Tuning a minibinder against archease

An aspartate on one of the helices of archease is the most distinctive residue of this site: all three helices of the starting 65-residue minibinder reach it, and two binder arginines form salt bridges with it. The structures and binding effects described here are all computed, and none has been measured.

Target sequence: MEASYQFIDHTADVLFKAAAKTLPELFEQCGLAVEETQVDLSKVEQKKKTRFSVEGKDTERLLFNFLDELLFYKDAEQLLFNRFEIEIKEKEGGFKLHCIAHGEKLDVEKHHPKVDVKAITMHLFKVEKKRNGWEAQVLIDI

Starting binder: VSNLTPEQEAKLAAQIQAAWEKYIEKVGDDPKVNRAARAEFRKELDRLLAENGAPPTFYYRLIVR

Backbone model:
């Protein structure tokens, strides 16, 4: 064996940015970005509704908890989503989010997933109110 | 490249299934507990995949089990 070195193709992260006019629409785009990292969303059918709620003391923690909940459904129930109906209500001390997520159970032969999302990270994480809407930046661990 | 034999794949699949079953037993109504349980499962999954030289996508082959 000759002397050599090898890079291990296991350390990549995915950074995405999203923008929308409203906070619920911004969250929808972020959710779609996480799901599309794993599969081609055009291959996902809306056969099942899943209802859940998350809370956060600010918009960044709310988004983190929402995205983290999607990973919970992927690992615990093998569900992929390609459409979200989101309500966000400001309450005393923070925010509450209600979601109806639409999708189906993962099927390798149908969806051909290429990437497994391990975690949502707070590194480089931003949610910013802009003059004409909202912007977010999220780094996901793959 | 993963060149696991069918026997090696079956063993790995059984180990992942067992780890997943432990995870699901801990899932309940408390989001903090669920998050901790998932993190524990993900660590064990990553360990099993690495020890067997299996790609991360091997996990998806088992998802509808």
């Amino acid at each position: 064996m000759e002397a050599s070195y090898q890079f291990i193709d296991h350390t990549a992260d995915v950074l995405f940015k999203a923008a929308a006019k409203t906070l619920p629409e911004l969250f929808e785009q972020c959710g779609l970005a996480v799901e599309e990292t794993q599969v081609d969303l055009s291959k996902v059918e809306q056969k099942k509704k899943t209802r859940f709620s998350v809370e956060g003391k600010d918009t960044e923690r709310l988004l983190f908890n929402f995205l983290d909940e999607l990973l919970f459904y992927k690992d615990a129930e093998q569900l992929l989503f390609n459409r979200f109906e989101i309500e966000i209500k400001e309450k005393e001390g923070g925010f509450k989010l209600h979601c109806i997520a639409h999708g189906e159970k993962l099927d390798v032969e149908k969806h051909h997933p290429k990437v497994d999302v391990k975690a949502i990270t707070m590194h480089l994480f931003k949610v910013e109110k802009k003059r004409n809407g909202w912007e977010a930046q999220v780094l996901i661990d793959i | 490249v993963s060149n696991l034999t069918p026997e090696q794949e079956a063993k790995l699949a059984a180990q992942i299934q067992a780890a997943w079953e432990k995870y699901i037993e801990k899932v309940g109504d408390d989001p903090k507990v669920n998050r901790a349980a998932r993190a524990e499962f993900r660590k064990e999954l990553d360990r099993l995949l690495a020890e067997n030289g299996a790609p991360p996508t091997f996990y998806y082959r088992l998802i509808v089990r």

That aspartate is target Asp75. Each trial modifies the best design so far, called the parent, and is compared with it.

Trial 1 makes W20N in the binder's first helix, where Trp20 hydrogen bonds to the backbone of target Asp75. Predicted affinity decreases sharply. Asn20 makes the same kind of bond, so the contacts don't explain the loss, though tryptophan's bulk or better helix propensity may support the fold.

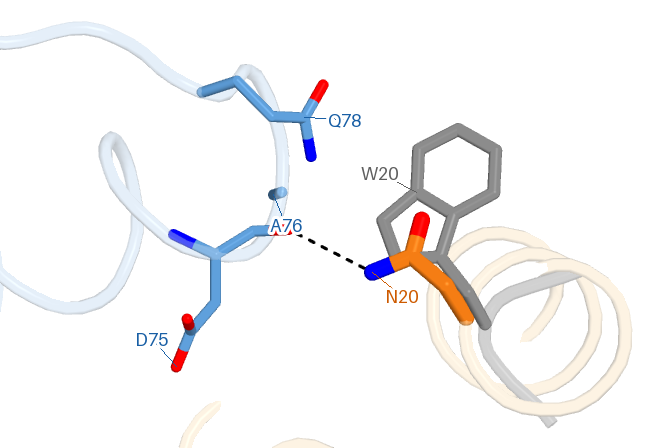
W20N, with the old side chain gray, the new one orange, and target Asp75, Ala76 and Gln78 blue. Dashes in these pictures mark polar contacts in a single prediction; some don't hold up in repeat predictions, and the text doesn't count them.

Trial 2 combines Y23F and T57L. Tyr23 in the first helix rests on target Asp75 and Ala76, while Thr57 in the third only grazes target Lys114 and Val115. The pair is expected to help, and the variant becomes the parent. Phe23 adds target Phe72 to its contacts, Leu57 settles against Lys114 and Val115, and binder Arg35 gains a salt bridge to target Glu69. Better nonpolar packing at either position could be responsible.

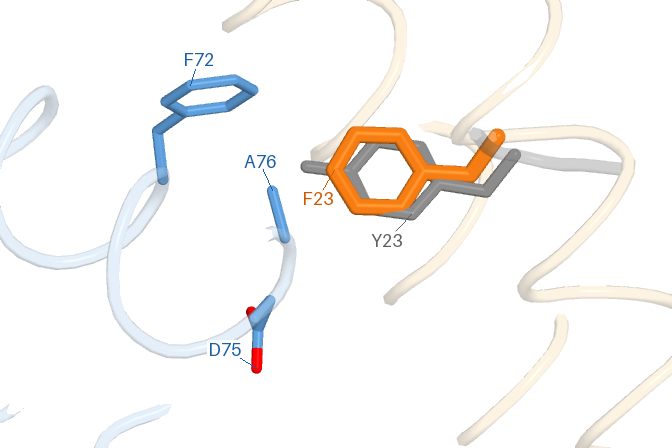
Y23F beside target Phe72, Asp75 and Ala76.

Trial 3 tries P56S in the third helix, where the proline has no lasting contact with the target. Computed binding is about the same, so the parent stays. Ser56 just brushes target Asp116, probably too lightly to matter.

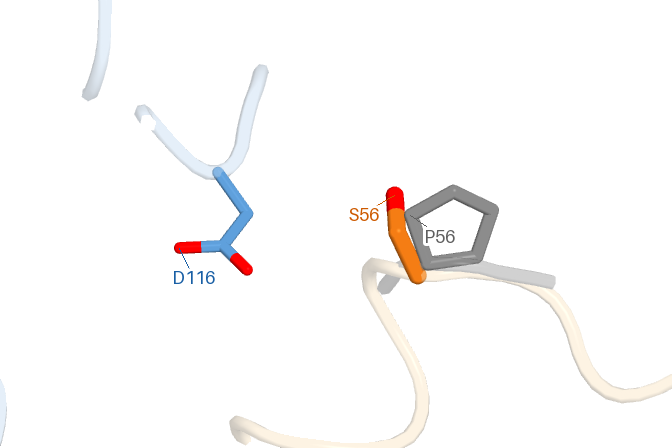
P56S near target Asp116.

Trial 4 is P31Y, replacing a second-helix proline that lightly touches target Ser53 and Glu69. This variant is predicted to bind much more weakly. It cannot be placed reliably on the target, so there are no trustworthy contacts to explain why.

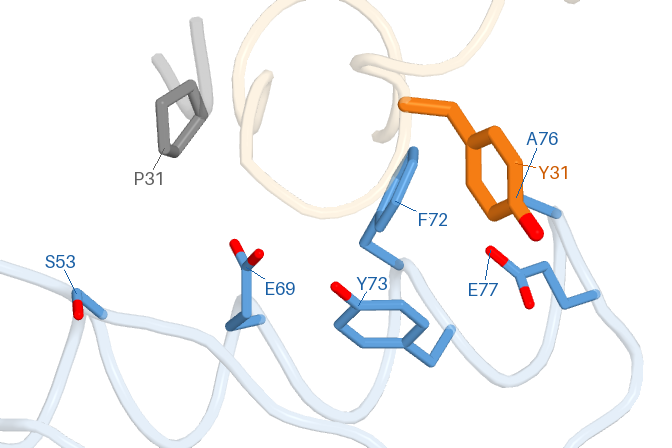
P31Y laid onto the parent's pose, near target Ser53, Glu69 and Phe72.

Trial 5 makes R38W in the second helix. Arg38 forms salt bridges with target Asp68 and Asp75, hydrogen bonds to the backbones of target Leu71 and Lys118, and lies against Leu71, Phe72 and Asp75. Computed binding goes down steeply. Trp38 keeps only the packing with Leu71 and Phe72, and the binder sits differently. An indole presumably cannot replace a charged group that donates hydrogen bonds in several directions.

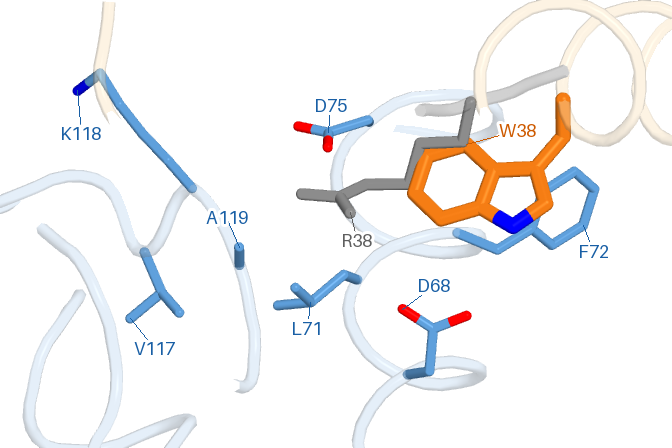
R38W among target Asp68, Leu71, Phe72, Asp75 and Lys118.

Trial 6 pairs F23R with I63K. Phe23 covers target Phe72, Asp75 and Ala76, and Ile63, in the binder's tail, touches target Gln78 and Leu106. Together they are expected to hurt badly, and no dependable bound arrangement emerges. Both put a charge where a nonpolar group was packed, and either could be at fault.

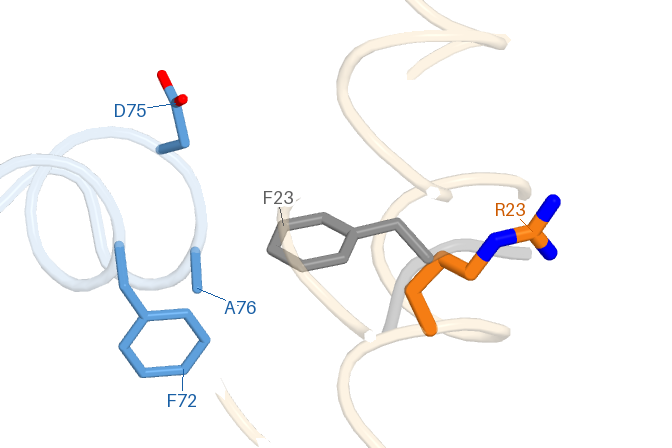
F23R with target Phe72, Asp75 and Ala76.

Trial 7 brings W20H, L57T and I63L. On the target, the tryptophan bonds to the Asp75 backbone, the leucine contacts Lys114 and Val115, and the isoleucine meets Gln78 and Leu106. Predicted affinity hardly moves, and none is kept. His20 preserves the backbone bond, Thr57 only skims target Pro113, and Leu63 retains Gln78. These positions may have some latitude, or opposing effects may cancel.

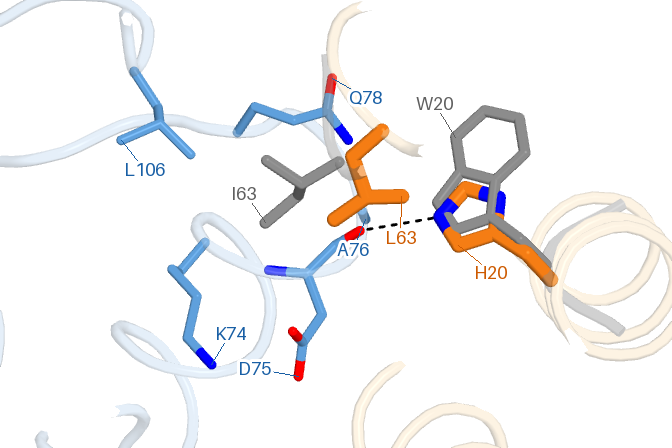
I63L and W20H with target Asp75, Gln78 and Leu106.

Trial 8, F23W, enlarges the ring lying on target Phe72, Asp75 and Ala76. The variant is predicted to bind more weakly. Trp23 reaches the same residues, but binder Arg38 and Phe41 lose their packing against Asp75, suggesting that the larger ring crowds its neighbours.

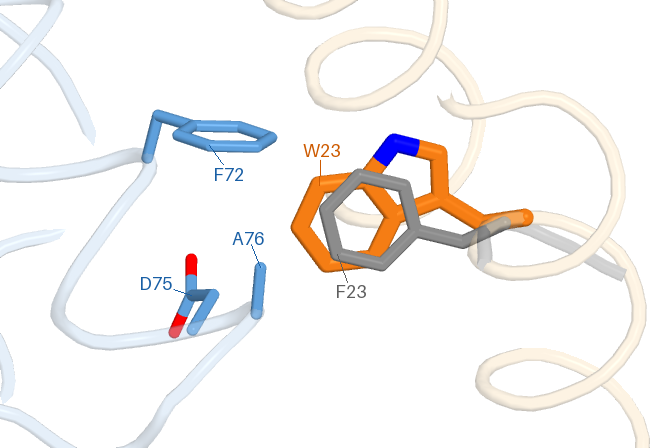
F23W against target Phe72, Asp75 and Ala76.

Trial 9 combines V27M, R35N and Y60K. Val27, in a loop, touches target Phe72; Arg35 contacts target Asn65 and pairs with Asp68 and Glu69; Tyr60 lies on target Leu106, Pro113 and Asp116. Predicted affinity decreases greatly. The binder's placement becomes uncertain, and the loss cannot be assigned to any one substitution.

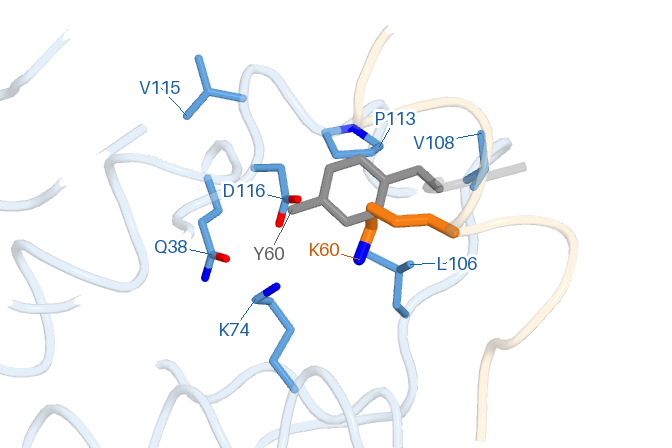
Y60K laid onto the parent's pose, near target Leu106, Pro113 and Asp116.

Trial 10 is F23D, again at the ring covering target Phe72, Asp75 and Ala76. Computed binding goes far down. Asp23 makes no steady contact, and binder Arg35 loses its bridge to target Glu69. Lost packing and a negative charge near Asp75 are the likely costs.

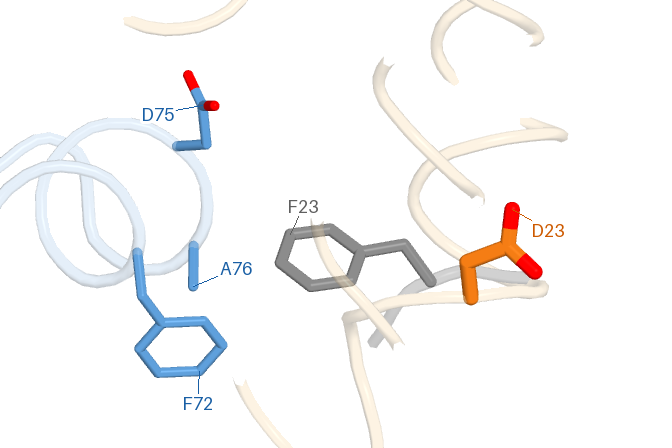
F23D near target Phe72, Asp75 and Ala76.

Trial 11 makes F41H in the second helix, where Phe41 leans on target Asp75. The substitution is expected to hurt. His41 no longer holds that contact, and binder Tyr59 also stops packing there, although Trp20 gains a bond to the backbone of target Ala76. The phenyl ring may help organize the side chains around the aspartate.

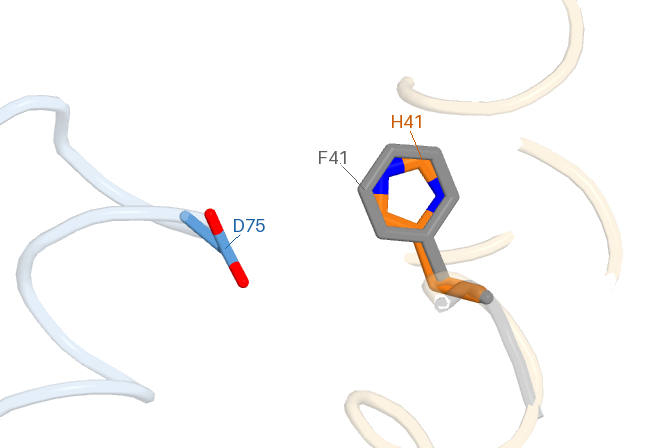
F41H beside target Asp75.

Trial 12 tries Y60M in the third helix, where the tyrosine contacts target Leu106, Pro113 and Asp116. This design is predicted to bind more tightly and becomes the parent. Met60 keeps Pro113 and Asp116, and binder Arg61 now reaches target Val108, while a few contacts elsewhere lapse, including the bridge from binder Arg35 to target Glu69. A flexible nonpolar chain may fit these target loops better, though the contacts alone don't settle it.

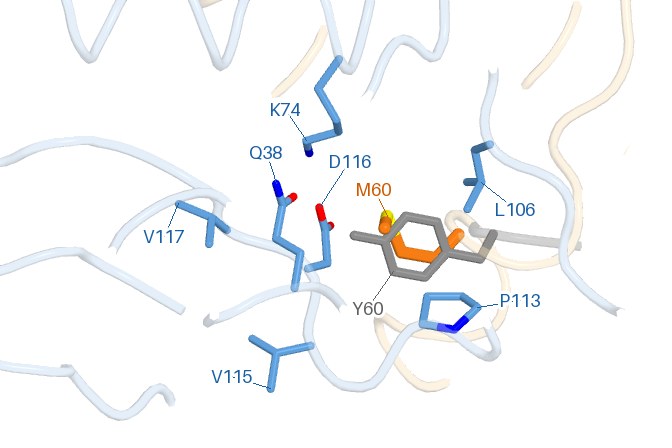
Y60M among target Leu106, Pro113 and Asp116.

Trial 13 pairs D46G with R61I. Asp46 in the second helix grazes target Lys118, and Arg61 in the third rests on target Val108. Computed binding is essentially unchanged, and the parent stays. Gly46 makes no lasting contact and Ile61 still meets Val108, so that contact apparently needs no charge.

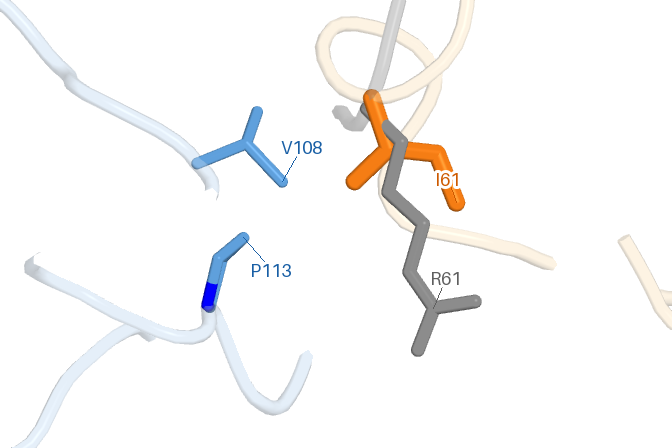
R61I near target Val108 and Pro113.

Trial 14 makes R38L and R42T. Arg38 bridges target Asp68 and Asp75, while Arg42, a helical turn along, bridges target Asp75 and Asp116 and lies against Lys118. Predicted affinity decreases by a wide margin. Leu38 packs against target Leu71, Phe72 and Asp75, and Thr42 scarcely reaches Lys118. A new salt bridge from binder Asp46 to that lysine seems poor compensation for leaving the acidic cluster without its arginines.

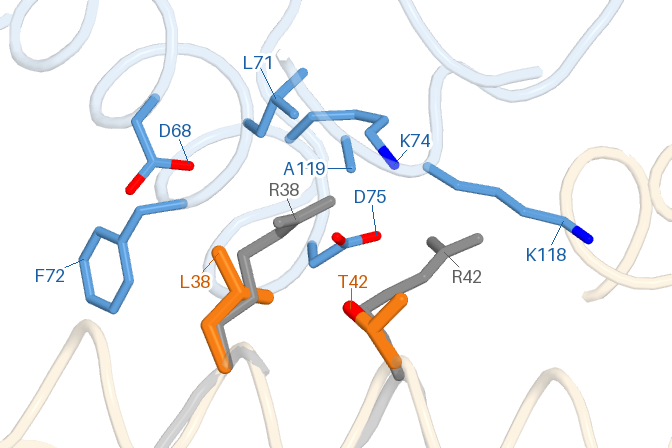
R38L and R42T with target Asp68, Leu71, Asp75 and Lys118.

Trial 15 combines P31Y, R35Q and I63L. In this parent, Pro31 and Ile63 have no steady target contact, and Arg35 pairs with target Asp68. Computed binding goes up, and all three are carried forward. Tyr31 lies on target Val54 and Asn65 and hydrogen bonds to the strand backbone at Glu55. Gln35 bonds to target Glu69 and the Asn65 backbone while touching Asp68, and Leu63 brushes target Gln78.

P31Y alone was expected to hurt badly in trial 4, so context matters. Perhaps the shorter Gln35 makes room for the tyrosine one turn away, although binder positions 60 and 63 also differ between those variants.

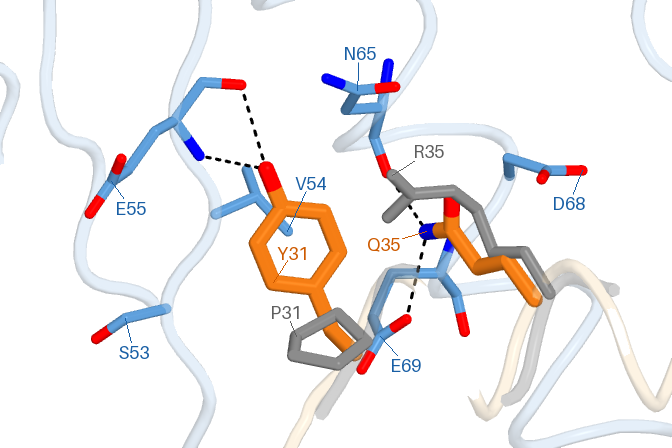
R35Q and P31Y with target Val54, Glu55, Asn65, Asp68 and Glu69.

Trial 16 tests F23R alone, replacing the ring on target Phe72, Asp75 and Ala76. The result is predicted to bind more weakly. Arg23 finds no stable partner despite the nearby aspartate, which suggests that this spot rewards packing more than charge.

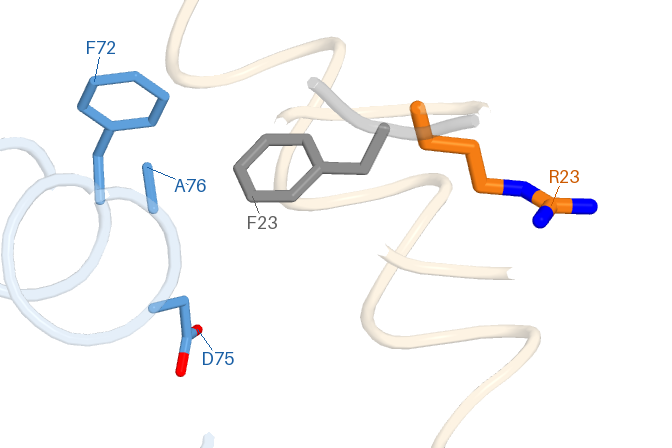
F23R beside target Phe72, Asp75 and Ala76.

Trial 17 is N34F, at a second-helix asparagine touching target Phe72. Predicted affinity decreases sharply. Phe34 still touches Phe72, but binder Tyr31 and Gln35 lose their hydrogen bonds to the target. The added bulk probably nudges this end of the helix out of position.

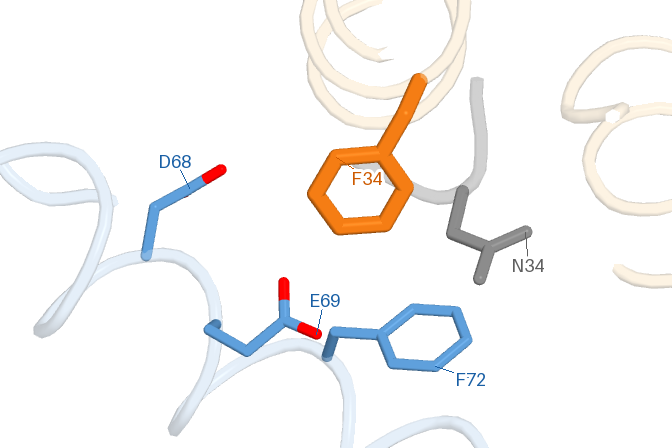
N34F near target Asp68, Glu69 and Phe72.

Trial 18 brings I24A, Y31S and R61V. Ile24 contacts target Ala76, Tyr31 engages target Val54, Glu55 and Asn65, and Arg61 meets target Val108. The set is expected to hurt. Ala24 falls short of the target, Ser31 bonds to target Glu69 while binder Gln35 loses its hydrogen bonds, and Val61 keeps Val108. Reduced packing at 24 and 31 is a plausible cause, though neither is isolated.

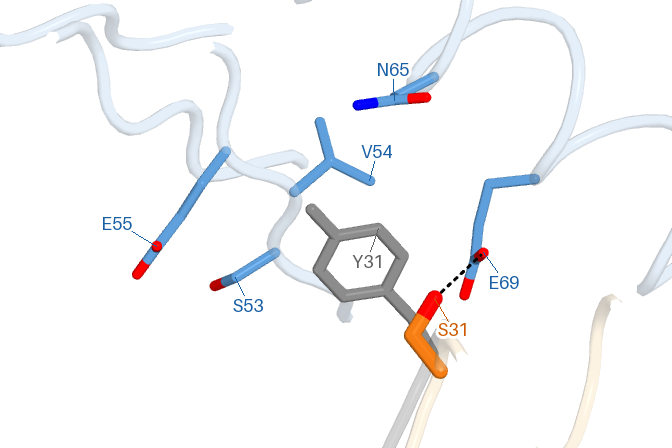
Y31S with target Val54, Glu55, Asn65 and Glu69.

Trial 19 combines N34T, Q35R and R61L. Asn34 touches target Phe72, Gln35 bonds to target Asn65 and Glu69, and Arg61 rests on target Val108. Computed binding goes down a long way. Thr34 and Leu61 keep their predecessors' contacts and Arg35 forms a salt bridge with target Asp68, but binder Tyr31 loses its hold. This fits a conflict between Tyr31 and Arg35, also together in trial 4, though the other substitutions may contribute.

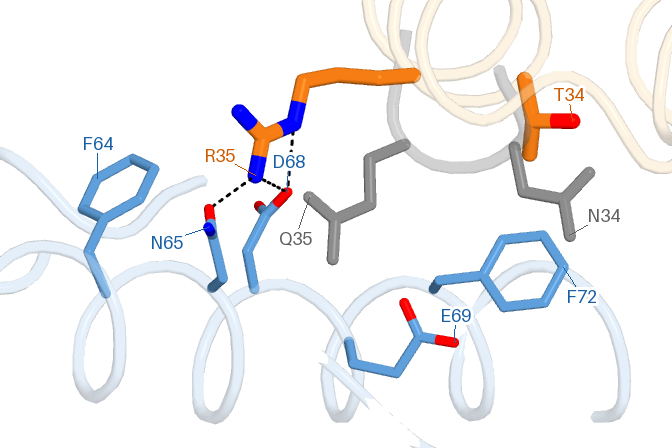
Q35R and N34T with target Asn65, Asp68, Glu69 and Phe72.

The best design overall comes from trial 15 and carries Y23F, P31Y, R35Q, T57L, Y60M and I63L. It is predicted to bind much more tightly than the starting binder, with a confidently modelled interface.

Final binder: VSNLTPEQEAKLAAQIQAAWEKFIEKVGDDYKVNQAARAEFRKELDRLLAENGAPPLFYMRLLVR

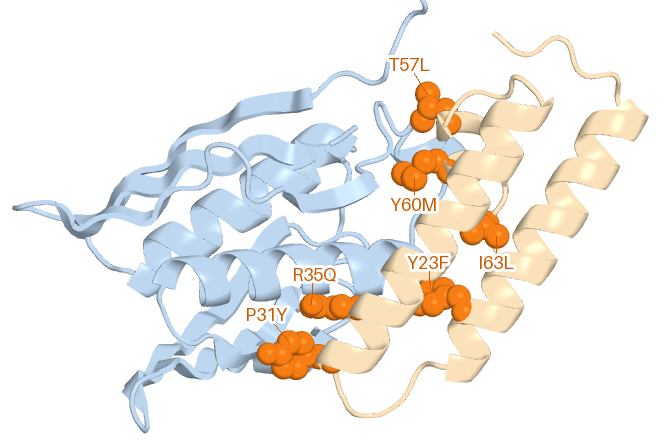
The final complex, with the target pale blue, the binder pale orange and the side chains that differ from the start as orange spheres.

For this target, the predictions favor arginines at binder positions 38 and 42 to engage target Asp68, Asp75 and Asp116, with binder Trp20, Phe41 and Tyr59 surrounding Asp75. Position 23 does best with a phenyl ring on target Phe72 and Ala76. At one edge, they favor binder Tyr31 together with Gln35 and a compact Asn34. At the other, nonpolar side chains such as binder Leu57 and Met60 suit the target loop from Pro113 to Asp116, while binder positions 46, 56 and 61 appear more forgiving. The changes to avoid are a charge or a larger ring at 23, asparagine at 20, histidine at 41, a bulky ring at 34, arginine at 35 alongside Tyr31, and hydrophobic replacements for Arg38.